Target, a bacterial acyl-CoA thioesterase: MQMLENKIIQRVEWGDCDAADIVFYPQYFRWFDRATAALFESVGLPVRKLSETYGVLGIPLVDASASFRSPSTYGDDLEITTHIQEWRSKTFVLSHRMMNGDRLAVEGTEIRVWAEKHPTEPGRIRAKRIPDELKALIPAKT

Starting design, a 67-residue minibinder: VDDFFYLIYEALEKNYPEFRKLYLKLAESNPDSSVKVRIRPLPDFEEDDGDEFDYYPIVVDISVEKN

Predicted complex (target, then binder):
Amino acid sequence: MQMLENKIIQRVEWGDCDAADIVFYPQYFRWFDRATAALFESVGLPVRKLSETYGVLGIPLVDASASFRSPSTYGDDLEITTHIQEWRSKTFVLSHRMMNGDRLAVEGTEIRVWAEKHPTEPGRIRAKRIPDELKALIPAKT
Amino acid sequence: VDDFFYLIYEALEKNYPEFRKLYLKLAESNPDSSVKVRIRPLPDFEEDDGDEFDYYPIVVDISVEKN
């Protein structure tokens, strides 16, 4: 089965950078979240549709790692590729790569949970089983 | 698409001084090195341990790794 990989282009804007003229590092995690949303959008599942179809409250992050190999600055274009590395029962693993031209600038891994609002405890969330149809719609890397 | 991303961003932002210190040293150290950041809630979420978790506290670990 061929895995699904999505690509977005993120321009580094002046407001994304710190005083040293490199990207303020928390911004990379915002771009991972954006790239994740774009992957789901590519198969017809924008955030609104996830809520409507599956009753989930989004796909919250429960673990993430990123390796920062080289800096990027305003005016750079980051090519961000994203795929599902693994589907589990209630969580899934995403892999992201950010290329700046021919340079691998950042690598990232996220673990996200398929979750609903907790039925009896306000402010809490509850993990639920990922539908098999979703796993088929976005094939993971084998 | 994470409704709780603002908490993640706050934790990362709070740890910027440590990130900056290590990242600036990349130019002084081996160019085959990178800074690694890991972020997660405590206790770690393990789907086999149950269905519920809290986002407090959030832990950020920052280190240097060799490529």

The binder's helix lies along a largely aromatic patch formed by target Phe24, Tyr25, Pro26, Phe29 and Phe68. Its first strand pairs with the target strand running from Ala64 to Phe68, and an acidic binder loop reaches target Lys90 and Arg124. All structures and binding effects described here are computed, and none is measured. Each mutant is compared with the baseline, the best design up to that point. Replaced residues always belong to the binder.

## Mutant 1

Leu12→Val / Tyr55→Phe is expected to hurt binding badly. Leu12, in the helix, rests against target Tyr25, Pro26 and Phe29 and makes a backbone hydrogen bond to Tyr25. The shorter valine picks up target Phe24 but loses Phe29 and that bond. In the loop, Phe55 lacks tyrosine's hydrogen bond to the target Leu61 backbone and shifts toward Val62 and Ile125. Either replacement could be responsible.

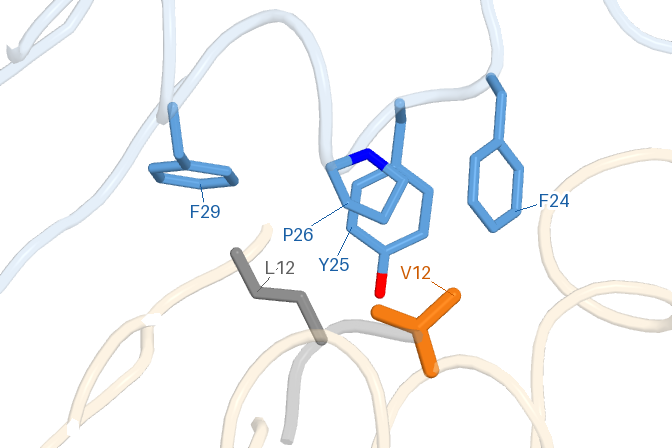
Leu12→Val beside target Phe24, Tyr25, Pro26 and Phe29, with the old side chain gray, the new one orange and target residues blue. Each close-up shows one of several predicted models, with close polar atoms joined by dashes; the text follows the consensus of the predictions, so the two can differ.

## Mutant 2

Leu12→Phe / Lys36→Asn is a much poorer predicted binder. Phe12 touches the same target residues as leucine, but the backbone hydrogen bond to Tyr25 disappears. On the strand, Asn36 gains a hydrogen bond to target Ser67, which lysine only grazes. A rigid ring may fit poorly at position 12, though its effect is not separated from the asparagine's.

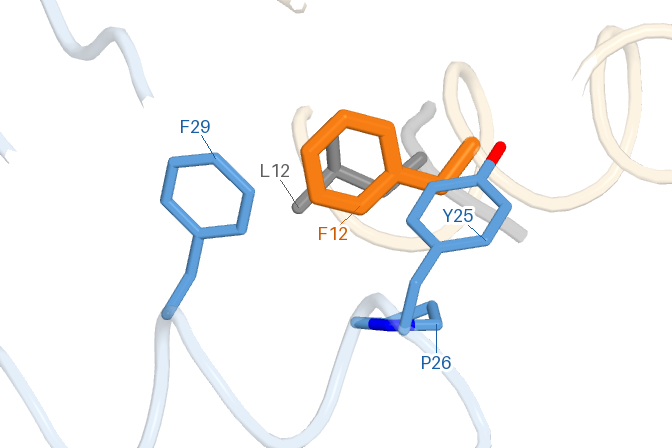
Leu12→Phe with target Tyr25, Pro26 and Phe29.

## Mutant 3

Tyr23→Phe / Ala27→Leu comes out ahead in the prediction. Helix position 23 gives up its hydrogen bond to the target Ser70 backbone and its contact with Ile22, but stays against Phe68, Ser70 and Pro71 and adds Arg69. A turn further along, Leu27 reaches target Pro71, where alanine has no lasting contact. Added nonpolar coverage of the proline is a plausible reason for the gain. Both replacements enter the baseline.

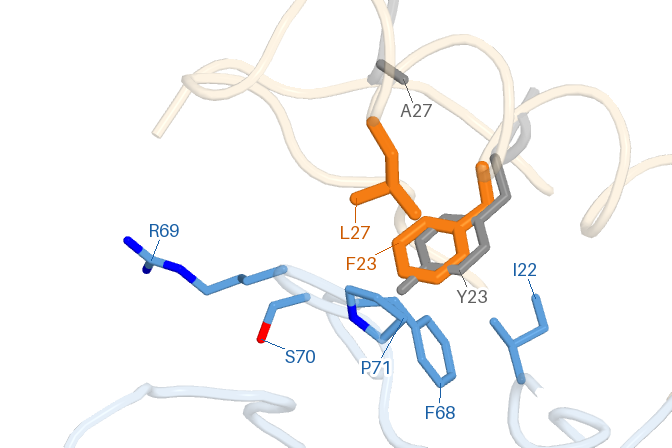
Tyr23→Phe / Ala27→Leu near target Ile22, Phe68, Arg69, Ser70 and Pro71.

## Mutant 4

The calculation strongly disfavors Phe19→Val / Phe23→Ser. Phe19 bridges target Tyr25 and Phe68, whereas valine reaches only Tyr25. Ser23 loses the whole stretch from target Phe68 to Pro71. Removing both rings from the helix probably leaves this hydrophobic surface poorly covered.

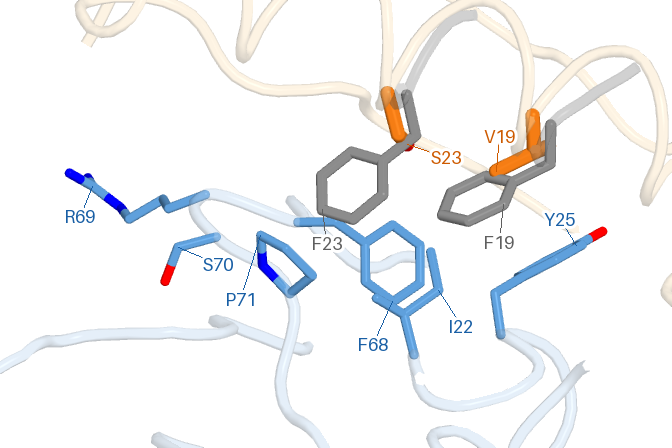
Phe19→Val / Phe23→Ser with target Tyr25, Phe68, Ser70 and Pro71.

## Mutant 5

Asp3→Lys / Arg38→Phe is expected to be a far weaker binder. Arg38, on the pairing strand, forms a salt bridge with target Asp63. Phenylalanine cannot answer that charge and leans on target Ser65 instead. Near the N-terminus, Lys3 contacts target Leu57, which aspartate hardly reaches. The lost salt bridge is the likelier cause, although position 3 also reverses charge.

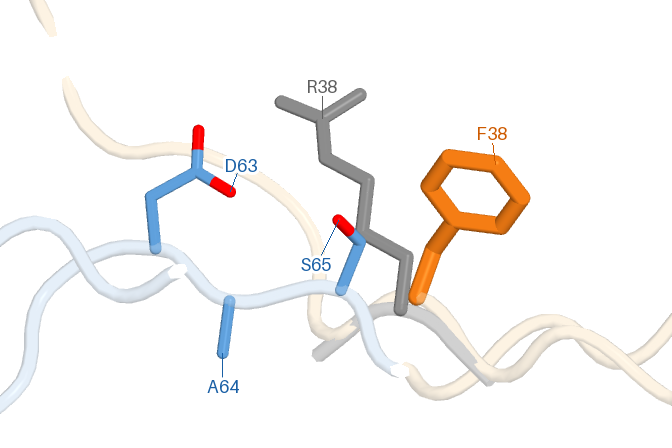
Arg38→Phe beside target Asp63, Ala64 and Ser65.

## Mutant 6

Asp2→Lys / Glu65→Tyr falls behind in the prediction. Asp2 lies against target Pro60 and hydrogen-bonds with Asp33 and the Leu61 backbone, while Glu65, on the second strand, hydrogen-bonds to target Ser67. Neither new residue holds a contact. Binder Phe5 also slips off target Phe29 and Arg30, suggesting a disturbance at the start of the helix.

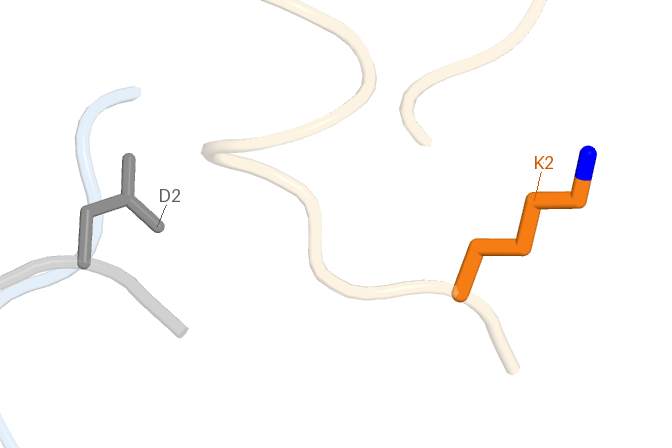
Asp2→Lys with the old binder laid onto the new pose and no target residue near enough to draw.

## Mutant 7

Asp2→Ser / Pro41→Met is expected to hurt. Ser2 keeps none of aspartate's contacts with target Asp33, Pro60 and Leu61. At the end of the first strand, Met41 retains proline's contact with target Val62 and adds a backbone hydrogen bond to it. The loss could arise at the N-terminus or from giving up proline's rigidity.

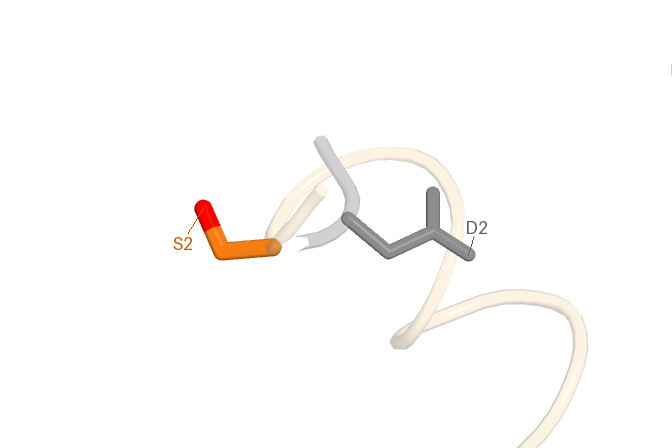
Asp2→Ser, with the old binder superposed on the new pose and no target residue within drawing range.

## Mutant 8

Tyr16→Ser / Leu27→Met leaves predicted binding about the same. Ser16 loses tyrosine's hydrogen bond to target Asp18 but remains against Phe24 and Tyr25. Met27 covers target Pro71 as leucine does. The bond to Asp18 appears dispensable, and either nonpolar chain seems to suit position 27. The baseline keeps Tyr16 and Leu27.

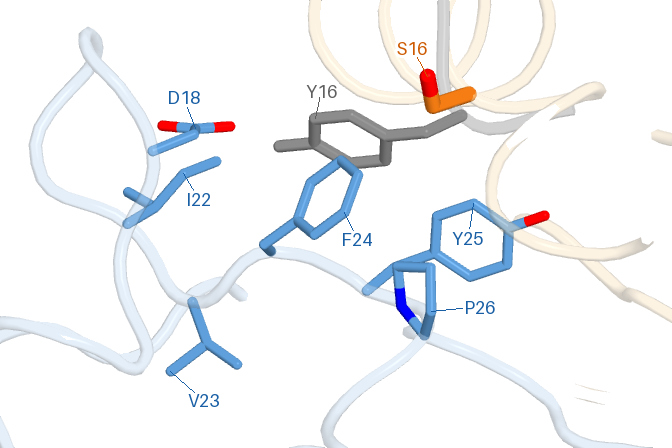
Tyr16→Ser near target Asp18, Phe24 and Tyr25.

## Mutant 9

Asp2→Ser / Tyr9→Phe is neither favored nor disfavored by the calculation. Phe9, in the helix, keeps target Phe24, Pro26 and Arg30, losing only the hydrogen bond to Gln27. Ser2 merely brushes target Pro60. Since serine is tolerated here, Met41 becomes the stronger suspect in mutant 7, unless Phe9 offsets a cost. The baseline stands.

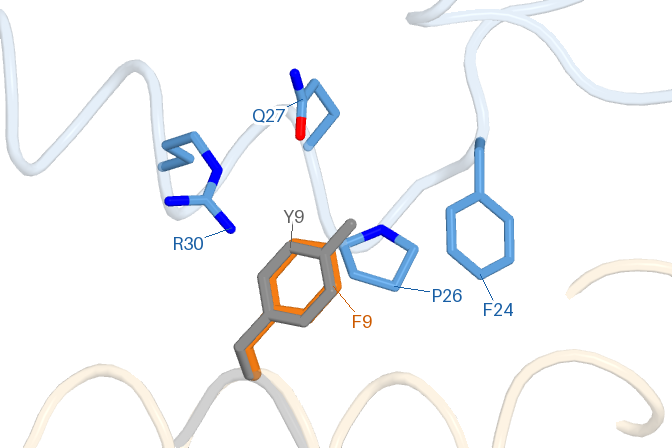
Tyr9→Phe with target Phe24, Pro26, Gln27 and Arg30.

## Mutant 10

Ile39→Val / Glu46→Asp is a better predicted binder. Val39 preserves the backbone pairing with target Ala64, while its side chain contacts Phe29 in place of Ala64. Neighboring binder Val37 regains target Tyr25. Loop residue 46 has no persistent contact in either form. The smaller valine may let the strand settle more closely, but an indirect effect of Asp46 is possible. Both are carried forward.

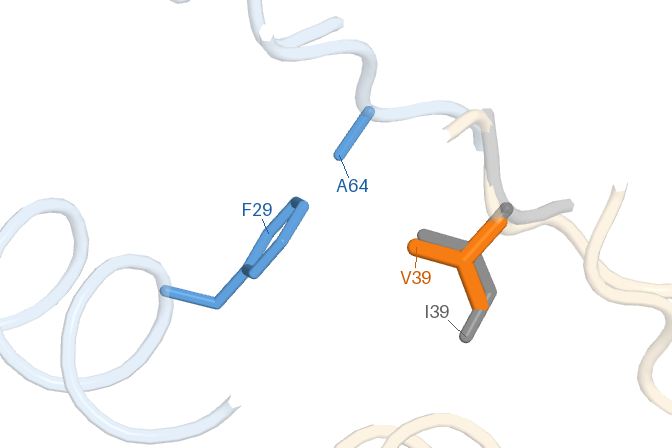
Ile39→Val beside target Phe29 and Ala64.

## Mutant 11

Asp51→Glu / Tyr56→Asn is expected to make little difference. The longer Glu51 preserves both the salt bridge to target Lys90 and the backbone pairing with Ala127. Position 56 stays clear of the target before and after. This part of the loop seems to accept either acid, and the baseline is unchanged.

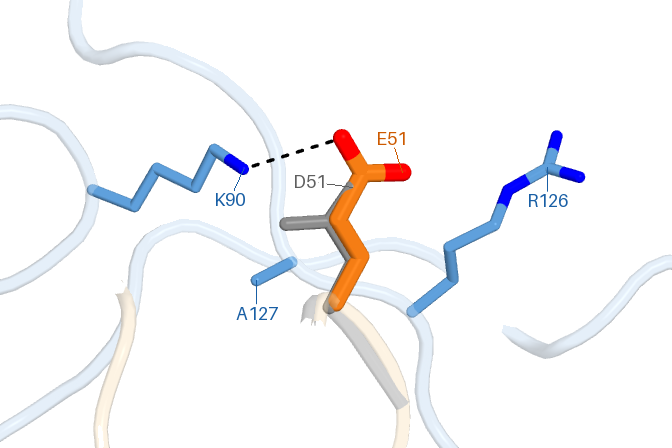
Asp51→Glu with target Lys90, Arg126 and Ala127.

## Mutant 12

Val1→Met / Arg38→His is expected to be a weaker binder. Met1 keeps valine's backbone hydrogen bond to target Asp33 and its contacts with Ala37, Val47 and Ile59, and adds Thr36. His38 trades the salt bridge with target Asp63 for a hydrogen bond. As histidine is mostly neutral, this fits mutant 5 in suggesting that Asp63 prefers a positive partner.

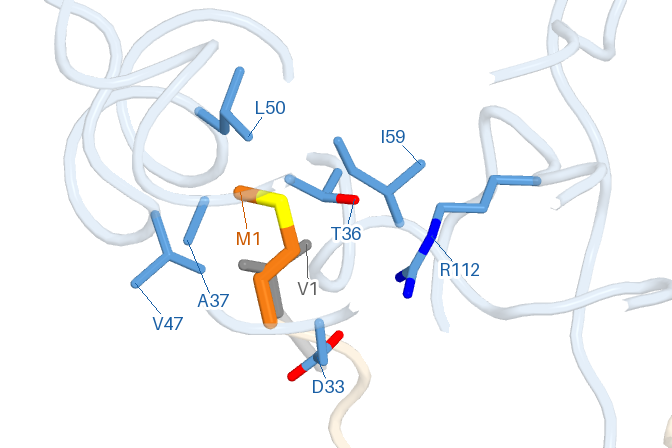
Val1→Met among target Asp33, Thr36, Ala37, Val47 and Ile59.

## Mutant 13

Leu12→Thr / Glu65→Phe comes out far behind in the prediction. Thr12 retains the backbone hydrogen bond to target Tyr25 and still touches Pro26, but falls short of Phe29. Phe65 loses the hydrogen bond to target Ser67. If position 12 is responsible, keeping its backbone bond is not enough, and leucine's size and shape probably matter.

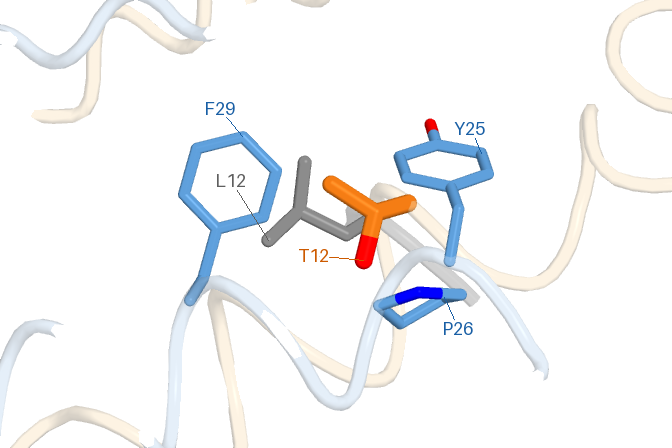
Leu12→Thr beside target Tyr25, Pro26 and Phe29.

## Mutant 14

Arg40→His / Glu65→Gln is disfavored by the calculation. Arg40, on the first strand, lies against target Asp63, while histidine makes only glancing contact with it and Val62. Gln65 preserves the hydrogen bond to target Ser67. This points tentatively to position 40, where arginine offers reach and positive charge near an acid, even without a salt bridge.

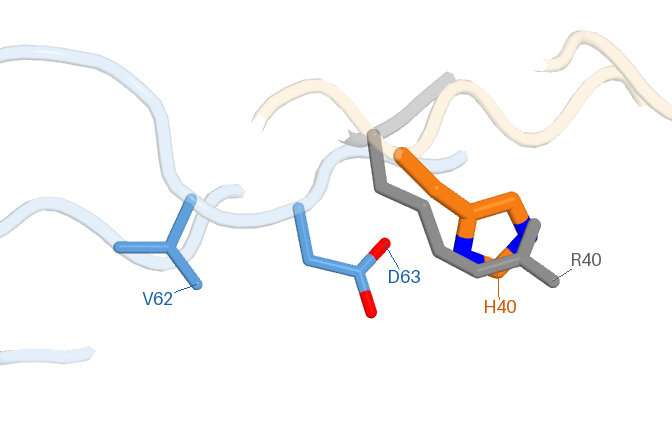
Arg40→His near target Val62 and Asp63.

## Mutant 15

Leu24→Gln / Glu65→Ala comes out level with the baseline in the prediction and is not kept. Helix residue Leu24 only skims target Ile22, and glutamine has no stable contact. Ala65 drops the hydrogen bond to target Ser67 with no evident penalty. Losing that bond is therefore unlikely to explain mutants 6 and 13.

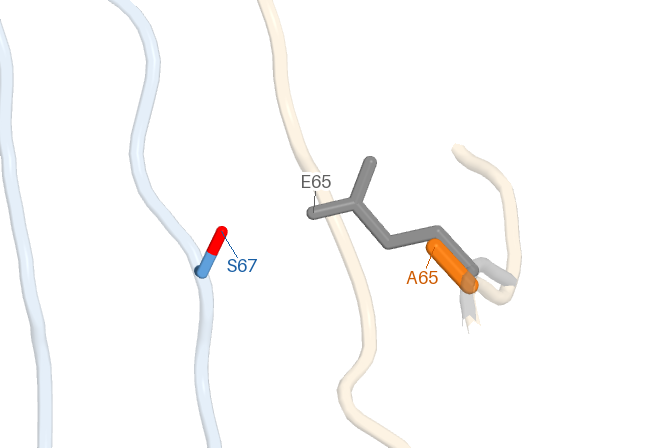
Glu65→Ala with target Ser67.

## Mutant 16

Val1→Thr / Ser34→Tyr is expected neither to help nor to hurt. The more polar Thr1 largely leaves the nonpolar patch of target Ala37, Val47 and Ile59 and loses the backbone bond to Asp33. At the start of the strand, Tyr34 lies against target Ser67 and Arg69, which serine scarcely meets. The effects may cancel, or both may be small. Neither replacement is retained.

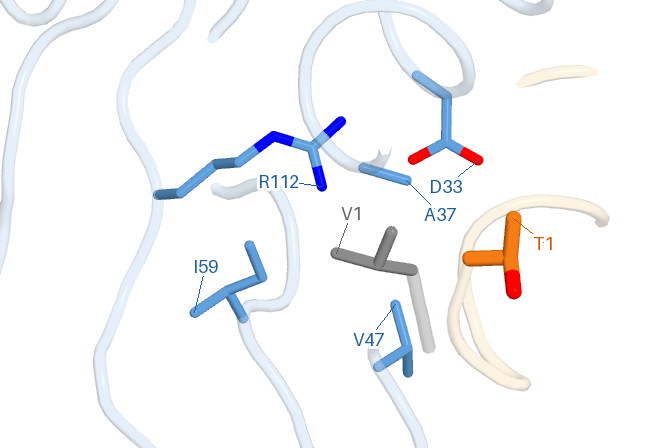
Val1→Thr near target Asp33, Ala37, Val47 and Ile59.

## Mutant 17

With Val1→Met / Lys36→Phe, predicted binding is essentially unchanged, and the baseline stays. Here Met1 touches only target Asp33, leaving the nonpolar patch, while Phe36 gains contact with target Ser65. Methionine's differing placements suggest a loosely held N-terminus. Its tolerance here also points toward His38 as the liability in mutant 12.

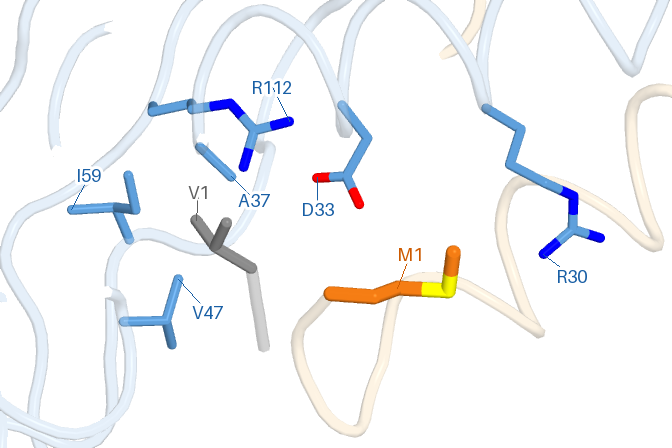
Val1→Met with target Arg30, Asp33, Ala37, Val47 and Ile59.

## Mutant 18

Leu12→Gln / Val39→Glu is expected to be a much weaker binder. Gln12 loses all of leucine's contacts with target Tyr25, Pro26 and Phe29. Glu39 keeps the pairing with target Ala64 and the contact with Phe29, and gains a hydrogen bond to Tyr25. Binder Val1 also loses contacts. Placing an amide and a charge beside these aromatic rings probably costs more than the new bond returns.

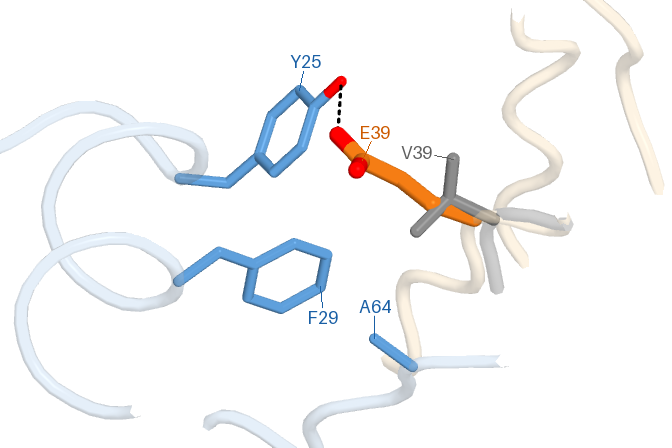
Val39→Glu beside target Tyr25, Phe29 and Ala64.

## The resulting design

The best design overall is mutant 10: VDDFFYLIYEALEKNYPEFRKLFLKLLESNPDSSVKVRVRPLPDFDEDDGDEFDYYPIVVDISVEKN

It carries Tyr23→Phe / Ala27→Leu / Ile39→Val / Glu46→Asp. It is a far better predicted binder than the starting design, and its interface is modelled with confidence.

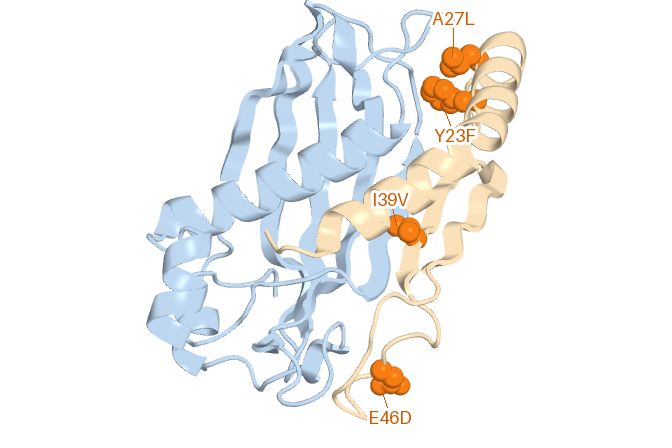
The final complex, with the target pale blue, the binder pale orange and side chains that differ from the start as orange spheres.

## What this target wants

The predictions favor close nonpolar coverage of target Tyr25, Pro26, Phe29, Phe68 and Pro71. Leucine at binder position 12 is the most consistent preference, since mutants with valine, phenylalanine, threonine or glutamine there all fall far behind. The favored helix also has aromatic rings at 19 and 23, and leucine or methionine at 27. Because replacements come in pairs, each of these assignments is an inference.

Along the strand, the favored design pairs the backbones of binder Val35, Val37 and Val39 with target Phe68, Ala66 and Ala64. It has a compact nonpolar side chain at 39, arginines at 38 and 40 near target Asp63, and proline at 41. In the loop, either acid at 51 serves target Lys90. Binder Phe45 and Phe53 cover target Val62 and Val113, and Glu52 and Asp54 meet target Arg124, but these positions are untested.

The calculations argue against resizing Leu12, shrinking the rings at 19 and 23 together, putting polar groups at 12 and 39, or removing the positive charge near target Asp63. They are more forgiving at binder positions 1, 16, 24, 34 and 56, and the side-chain hydrogen bonds from 9, 16, 23 and 65 appear expendable. Overall, they favor a well-fitted hydrophobic center with complementary charges around it.